The target is a Cro/Cl family transcriptional regulator from the Sinorhizobium/Ensifer group, with the sequence: MPTNETKNDLKSIDREIGARIRSIREVLGVSQQLLANDVGVSFQQIQKYEKGINRLSAAMLVRVCQSLQVSPMEILGAYFSHSRPSGERVDWLQEKLLTAERKLAGVRRALRDE

The starting design is an 89-residue minibinder with the sequence: FPTALDSARRAERYAREVGLSDEEQDRLRRVAVQSLIRAAREGESSRDALMRLVRELRRRHPPRRAKQLSKIAFILMRSARLIMEEAEQ

Folding the sequences together gives this model.
């Protein structure tokens, strides 16, 4: 883990993954029971995944992300980004995001005119 | 996974259901994208950017409205990233 130079244990990663799933689920207003039903496990199993008590298999992560309609990188991205963005990268990201904003404005306007 | 268009449609429909005006929706879209831009500048993850925005919405709005706005903001942030990724192929 980037925040702990001497610890990189799998239990810490499991807890962090679980916490990220919980945060996204709560923002989306999805109950633990609804998520459990969608992915085919018990309510108690979802609680254990979110606390990092039970390890989330890769397959179960796929099912959770499909249920919540999010990319796995929303949950795993911190482990795969190994550098702070350079000024050039920041400028590039800003341009792409401003372009995306303009496209979203156009899509919403089109839907309003239906 | 939903396309960027599907995500944008979901955000628009939900915003209408909960009574956001066109001006409120435009403002929320701009704030959502600016949160991602700030995250890029500060080396912050998109998830952390989302949670920062959620906390701000909770501070400025009653709890029910804050939850509604937070859901819309998350979907818009996801849509913006999908558009960016699709442009890259």
């Amino acid at each position: 883990m980037p925040t702990n130079e001497t610890k990189n244990d799998l239990k810490s990663i499991d807890r962090e993954i679980g916490a990220r799933i919980r945060s996204i689920r709560e923002v989306l207003g999805v109950s633990q029971q609804l998520l459990a039903n969608d992915v085919g496990v018990s309510f108690q199993q979802i609680q254990k995944y979110e606390k990092g008590i039970n390890r989330l298999s890769a397959a179960m992560l796929v099912r959770v992300c499909q249920s919540l309609q999010v990319s796995p990188m929303e949950i795993l991205g911190a482990y795969f980004s190994h550098s702070r963005p350079s000024g050039e990268r920041v400028d590039w990201l800003q341009e792409k995001l401003l372009t995306a904003e303009r496209k979203l404005a156009g899509v919403r306007r089109a839907l309003r005119d239906e | 996974f939903p396309t960027a268009l599907d995500s944008a449609r979901r955000a628009e429909r939900y915003a209408r259901e909960v009574g956001l005006s066109d001006e409120e929706q435009d403002r929320l879209r701009r704030v959502a994208v600016q949160s991602l831009i700030r995250a890029a500048r500060e080396g912050e993850s998109s998830r952390d950017a989302l949670m920062r925005l959620v906390r701000e919405l909770r501070r400025r709005h009653p709890p029910r409205r804050a939850k509604q706005l937070s859901k819309i903001a998350f979907i818009l942030m996801r849509s913006a990233r999908l558009i960016m990724e699709e442009a890259e192929q």

The site has two main parts. A helical stretch of the target, from Val90 to Arg112, presents leucines and valines among charged residues and meets the binder's first, second and fourth helices. Another patch, around target Arg20 to Leu28 and Gln69 to Glu74, meets mainly the third and fourth helices. All structures here are generated by modelling, and all effects on binding are predicted from them rather than measured.

The first mutant, Ala8Arg, is expected to weaken the complex with the target greatly. In the starting design, Ala8 of the binder's first helix rests against target Val107. With arginine there, the binder cannot be placed reliably on the target, which suggests that a long, charged side chain does not fit where a methyl group meets a hydrophobic surface.

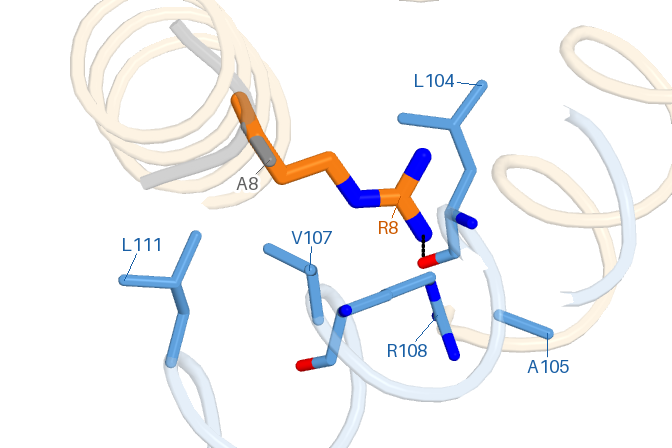
Ala8Arg is shown with the old side chain in gray, the new one in orange, and target residues including Val107 and Leu111 in blue. Only one of the repeated predictions is pictured each time, with dashes for its possible hydrogen bonds; only those that persist from model to model count as bonds in the text.

Leu36Ile seems to diminish predicted affinity sharply. Leu36, in the binder's second helix, lies against target Leu97, and the mutant yields no dependable model of the complex. The two isomers are similarly hydrophobic, so shape is the likely cause: isoleucine branches next to the backbone and may not reproduce the contact.

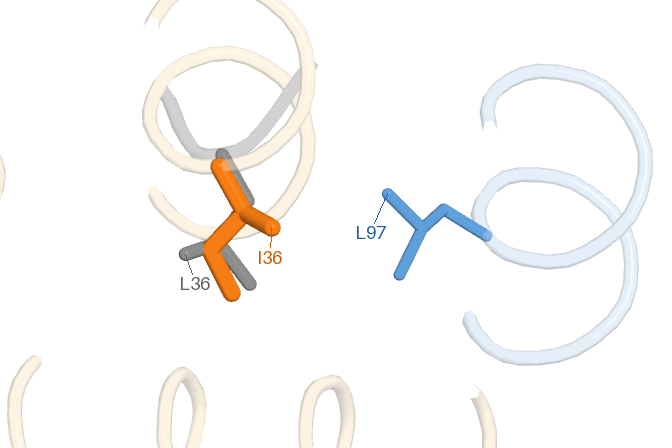
Leu36Ile is shown beside target Leu97.

Arg29Met in the binder leaves computed binding about as it is. Arg29, in the second helix, contacts target Glu101, Leu104 and Ala105, forming a salt bridge with Glu101 but lying near the like charge of target Arg108. Methionine still touches Glu101 and Leu104, and binder Asp22 settles against target Arg112. Losing an attraction and a repulsion together may roughly cancel out. The change is not kept.

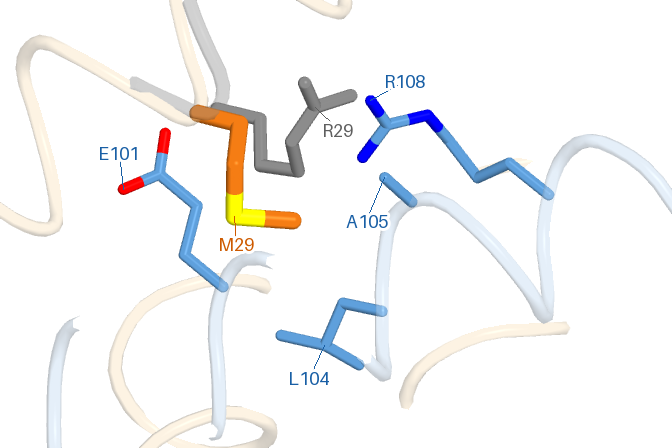
Arg29Met is shown with target Glu101, Leu104, Ala105 and Arg108.

Gln34Ile counts as a heavy loss for predicted binding. Gln34 of the second helix only grazes target Leu98, yet its replacement leaves the binder without a well-defined position on the target. So slight a contact does not explain the result.

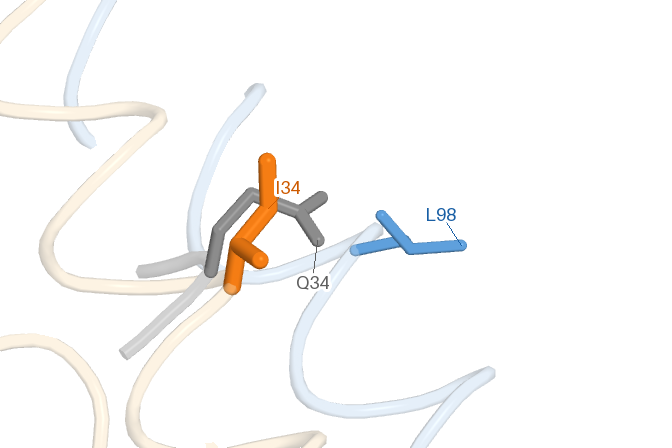
Gln34Ile is shown next to target Leu98.

Upon the change Val33Leu, the complex is predicted to form far less readily. Val33 of the second helix fits against target Leu97 and Glu101, whereas the leucine mutant has no convincing bound arrangement. The space is probably too snug for even one more carbon.

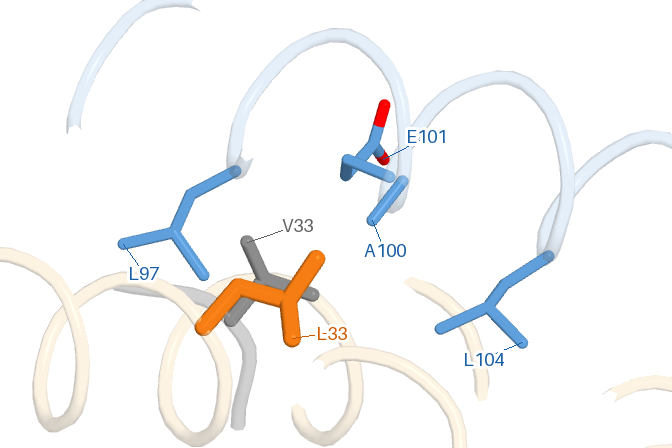
Val33Leu is shown among target Leu97, Ala100, Glu101 and Leu104.

The next change to the binder is Leu36Pro, and the computed outcome is a steep decline in binding. No trustworthy complex remains to show the contact with target Leu97. Proline lacks the backbone hydrogen-bond donor that a helix uses, so it probably distorts the second helix as well as removing the fit that isoleucine also seems to lose.

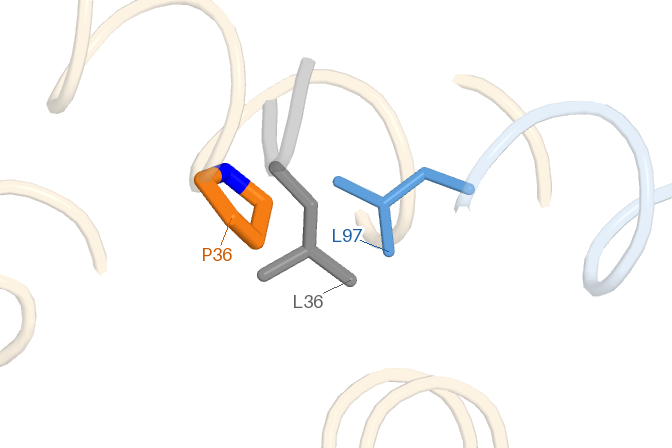
Leu36Pro is shown with target Leu97.

Ile37Trp is expected to weaken the complex severely. Ile37, in the second helix, nestles among target Gln94, Leu97 and Leu98, while the mutant's placement is uncertain. Tryptophan is hydrophobic too, but its broad, rigid ring system is likely too large here.

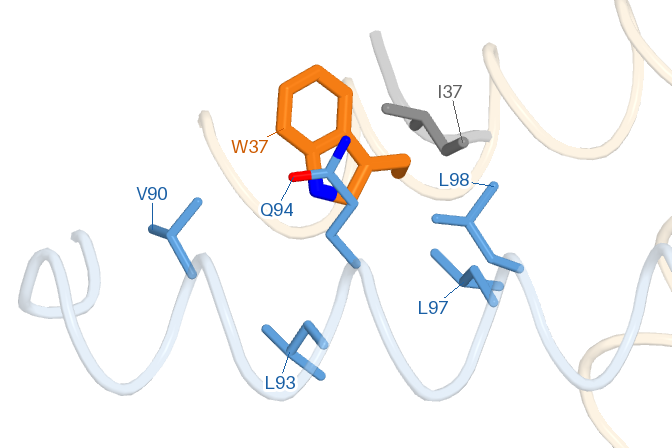
Ile37Trp is shown with target Val90, Leu93, Gln94, Leu97 and Leu98.

Lys71Tyr seems, in the models, to diminish affinity greatly. Lys71 of the fourth helix lightly brushes target Val27 and Leu28. An aromatic ring might look suited to such neighbours, but no reliable complex emerges, and the original contacts offer no clear reason.

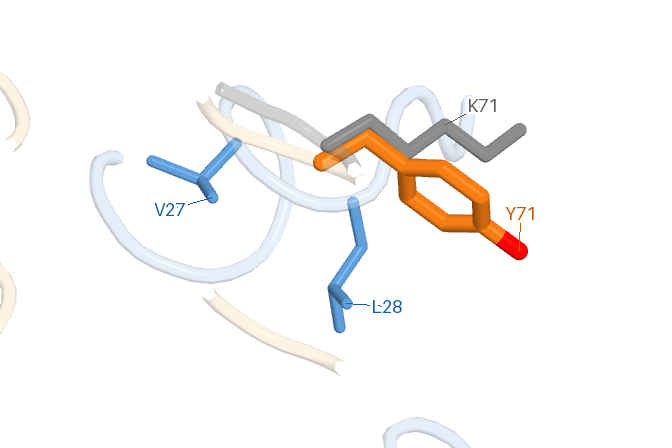
Lys71Tyr is shown beside target Val27 and Leu28.

Ala80Lys, in the binder's fourth helix, weakens predicted binding by a wide margin. Ala80 only just reaches target Ala100 and Leu104, and with lysine the binding mode is unresolved. A light contact need not mean spare room, since alanine may sit where the helices approach too closely for a long side chain.

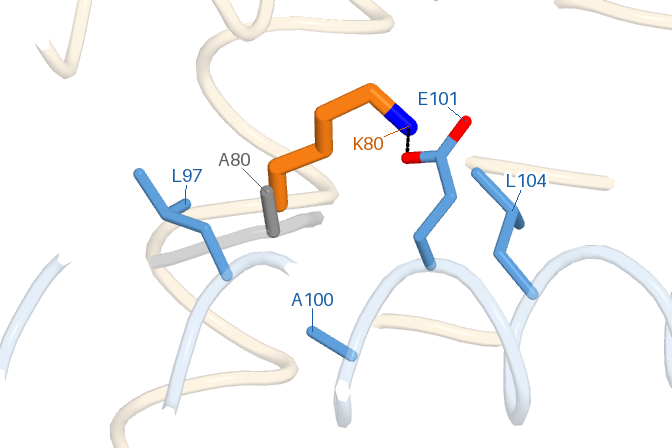
Ala80Lys is shown with target Leu97, Ala100, Glu101 and Leu104.

Ala80Tyr ranks as a large loss for modelled binding. It offers target Ala100 and Leu104 an uncharged ring in place of a methyl group, and again the binder cannot be positioned with certainty. That two chemically different residues both fare so poorly points to size as the shared problem.

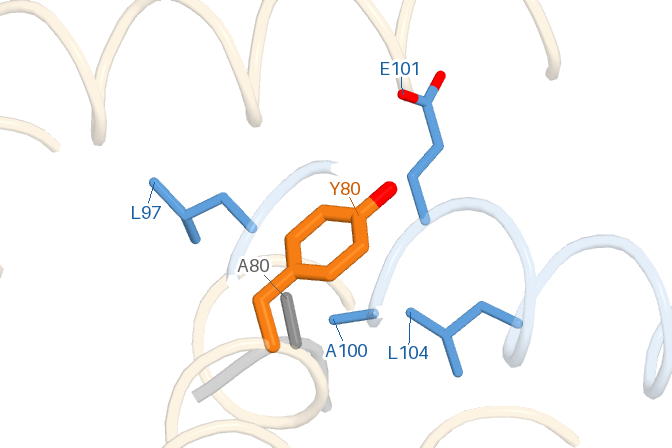
Ala80Tyr is shown among target Leu97, Ala100, Glu101 and Leu104.

With Arg9Met, the complex is predicted to form about as readily as before. Arg9 of the first helix leans on target Leu111, and methionine does the same. The contact apparently relies on the nonpolar length of the side chain, with little need for the charge. The starting design is retained.

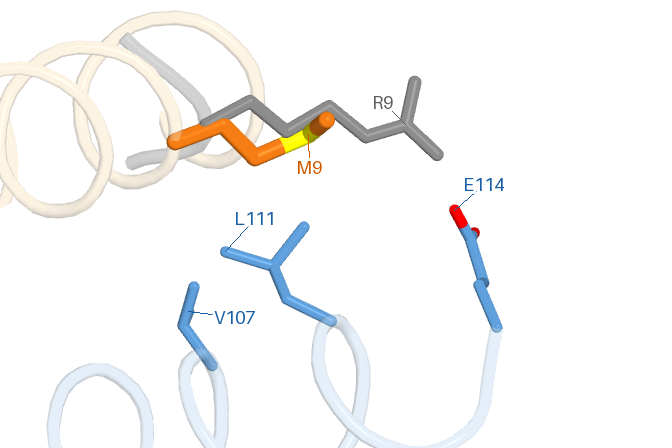
Arg9Met is shown with target Val107, Leu111 and Glu114.

The binder next receives Arg29Ala, with essentially no change in computed binding. Alanine gives up the salt bridge to target Glu101 and the contacts with Leu104 and Ala105, and scarcely reaches Glu101 or Arg108. Binder Asp22 gains a contact, and Asp26 a salt bridge, with target Arg112, while binder Glu12 loses contact with target Arg108. Together with the methionine mutant, this suggests that Arg29 contributes little on balance. The change is not carried forward.

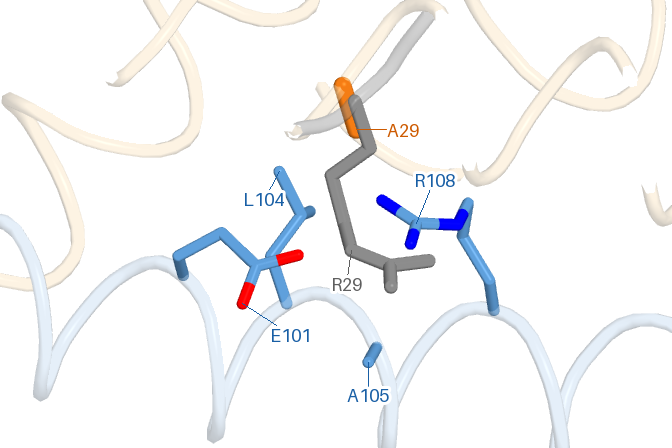
Arg29Ala is shown beside target Glu101, Leu104, Ala105 and Arg108.

Ile37Tyr is expected to make the complex much weaker. The fit of isoleucine against target Gln94, Leu97 and Leu98 gives way to a model too uncertain to interpret. As with tryptophan, an aromatic ring seems ill suited to a space that holds a compact aliphatic group.

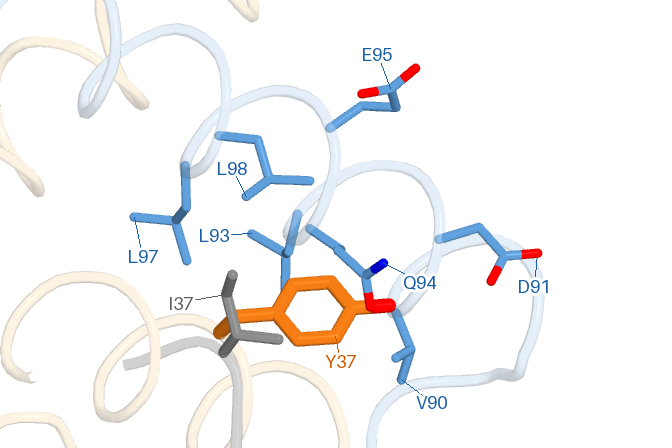
Ile37Tyr is laid onto the earlier design's pose, with target residues including Gln94, Leu97 and Leu98.

Ser46Asn seems to leave predicted affinity intact. Ser46, in the third helix, makes only glancing contact with target Glu74, as does asparagine. Exchanging one small polar residue for another appears to matter little here, and serine stays.

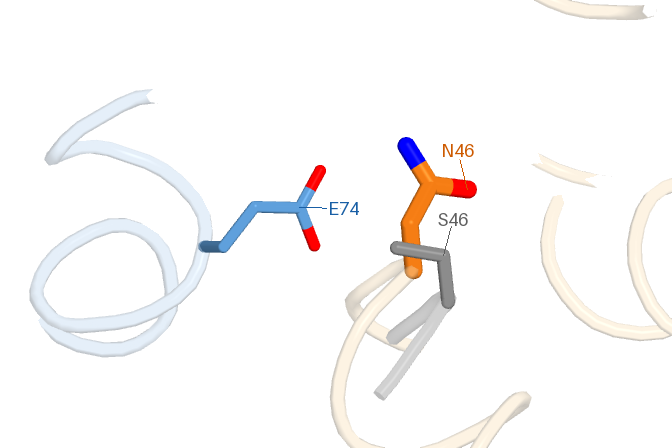
Ser46Asn is shown next to target Glu74.

Asp26Gln, in the binder's second helix, weakens computed binding. Asp26 forms a salt bridge with target Arg108, and the glutamine mutant has no secure placement. A neutral amide probably cannot replace the negative charge beside this arginine-rich end of the target helix. The starting design remains the best design so far.

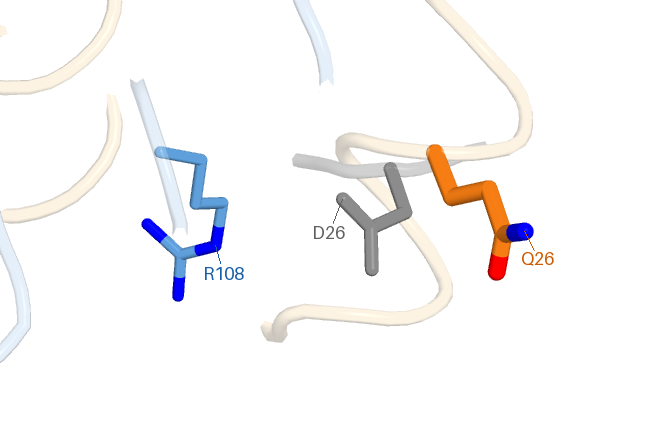
Asp26Gln is shown with target Arg108.

Met84Val counts as a gain for predicted binding. Met84, in the fourth helix, contacts target Leu93, Lys96 and Leu97; valine keeps the latter two and exchanges Leu93 for Trp92. The shorter, less flexible side chain may fit this nonpolar surface more neatly while giving up less freedom on binding. This mutant becomes the best design so far.

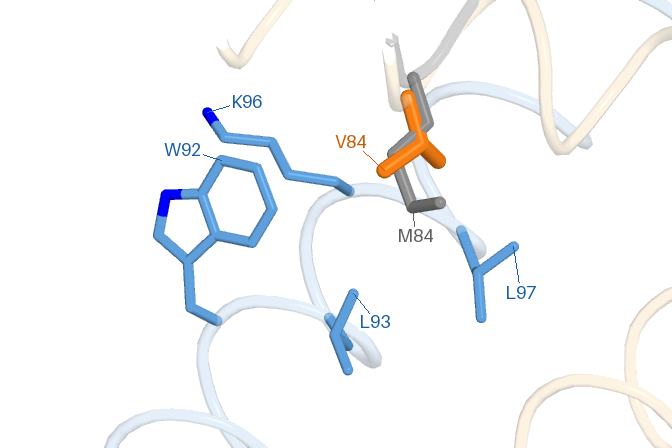
Met84Val is shown among target Trp92, Leu93, Lys96 and Leu97.

Upon adding Arg47His to that design, the complex is predicted to form far more readily. Arg47, in the third helix, hydrogen-bonds to target Ser23 but lies against the like charge of target Arg20. Histidine loses that hydrogen bond, still touches Arg20 and reaches target Ile24. Elsewhere, binder Phe1 meets target Gln69, binder Ser45 meets target Ala78, and binder Ser46 hydrogen-bonds to target Glu74. A smaller, mostly neutral ring plausibly relieves the repulsion and lets this region settle closer. Arg47His+Met84Val is now the best design so far.

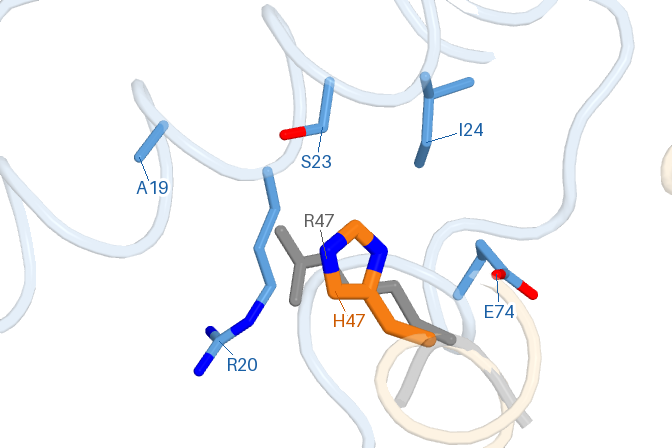
Arg47His is shown with target Ala19, Arg20, Ser23, Ile24 and Glu74.

Ser70Ala, made on this double mutant, is expected to leave the strength of the complex about unchanged. Either residue at this fourth-helix position only skims target Val27, so the hydroxyl seems dispensable. Binder Arg16 is no longer close to target Arg112, without evident benefit, and the change is not kept.

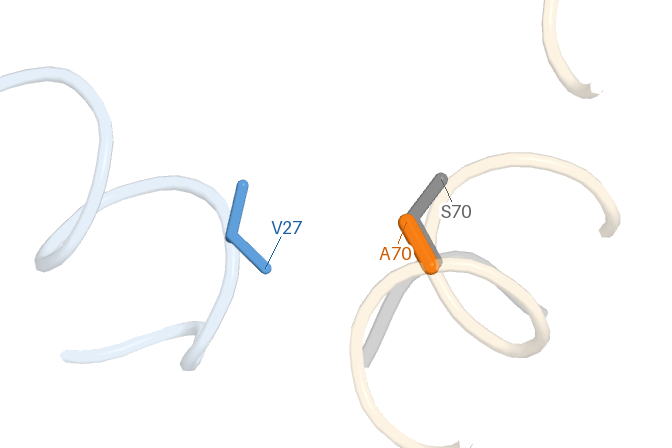
Ser70Ala is shown beside target Val27.

Glu12His seems to leave computed affinity where it is. Glu12 of the first helix lies against target Arg108 and Leu111, and histidine retains only Arg108. Binder Arg13 takes up contact with Leu111, binder Asp22 and Asp26 press against Arg108, and binder Arg16 parts from target Arg112. These shifts may offset the lost contact. The change is not adopted.

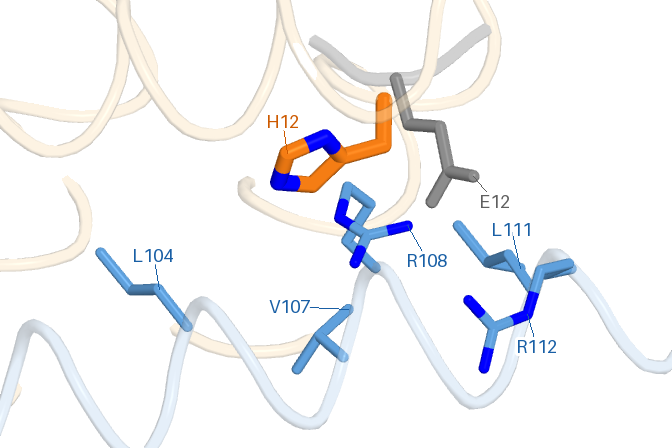
Glu12His is shown with target Leu104, Val107, Arg108, Leu111 and Arg112.

The best design overall is Arg47His+Met84Val, which has a confidently modelled interface and is predicted to bind far better than the start. Its sequence is: FPTALDSARRAERYAREVGLSDEEQDRLRRVAVQSLIRAAREGESSHDALMRLVRELRRRHPPRRAKQLSKIAFILMRSARLIVEEAEQ

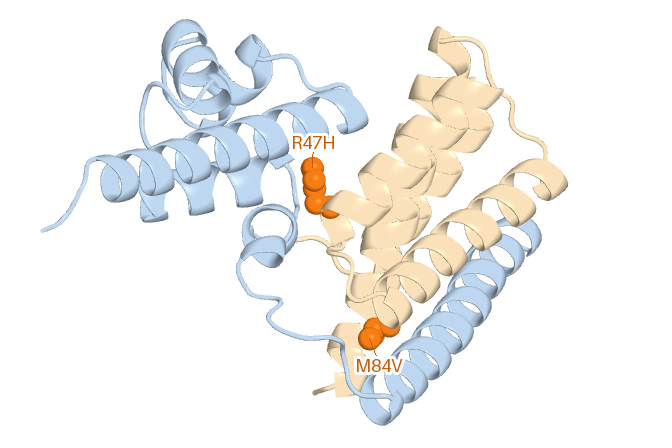
The whole final complex is shown with the target in pale blue, the binder in pale orange, and the side chains changed by Arg47His+Met84Val as orange spheres.

The predictions favor a binder that meets the target helix around Leu97 with closely fitted aliphatic side chains: Val33, Leu36 and Ile37 on the binder's second helix, and valine in preference to methionine at position 84. They favor alanine at binder positions 8 and 80, facing target Val107 and Ala100 to Leu104 respectively. Among polar residues, they favor an acidic Asp26 opposite target Arg108, and histidine in preference to arginine at position 47 beside target Arg20, the change with the largest predicted gain. Binder Gln34 and Lys71 are best retained, although only one alternative to each is tested. Binder Phe74, which covers target Ile24, Val27 and Leu28, and binder Arg81, paired with target Glu74, also belong to the modelled interface, but their importance is untested.

The changes to avoid, on these predictions, are large side chains at binder positions 8 and 80, aromatic rings at 37, proline at 36 and loss of the negative charge at 26. Even conservative exchanges at 33 and 36 are costly, whereas positions 9, 12, 29, 46 and 70 accept the changes tried with little effect. This target appears to reward an exact hydrophobic fit over added bulk, together with a mostly neutral partner for its Arg20.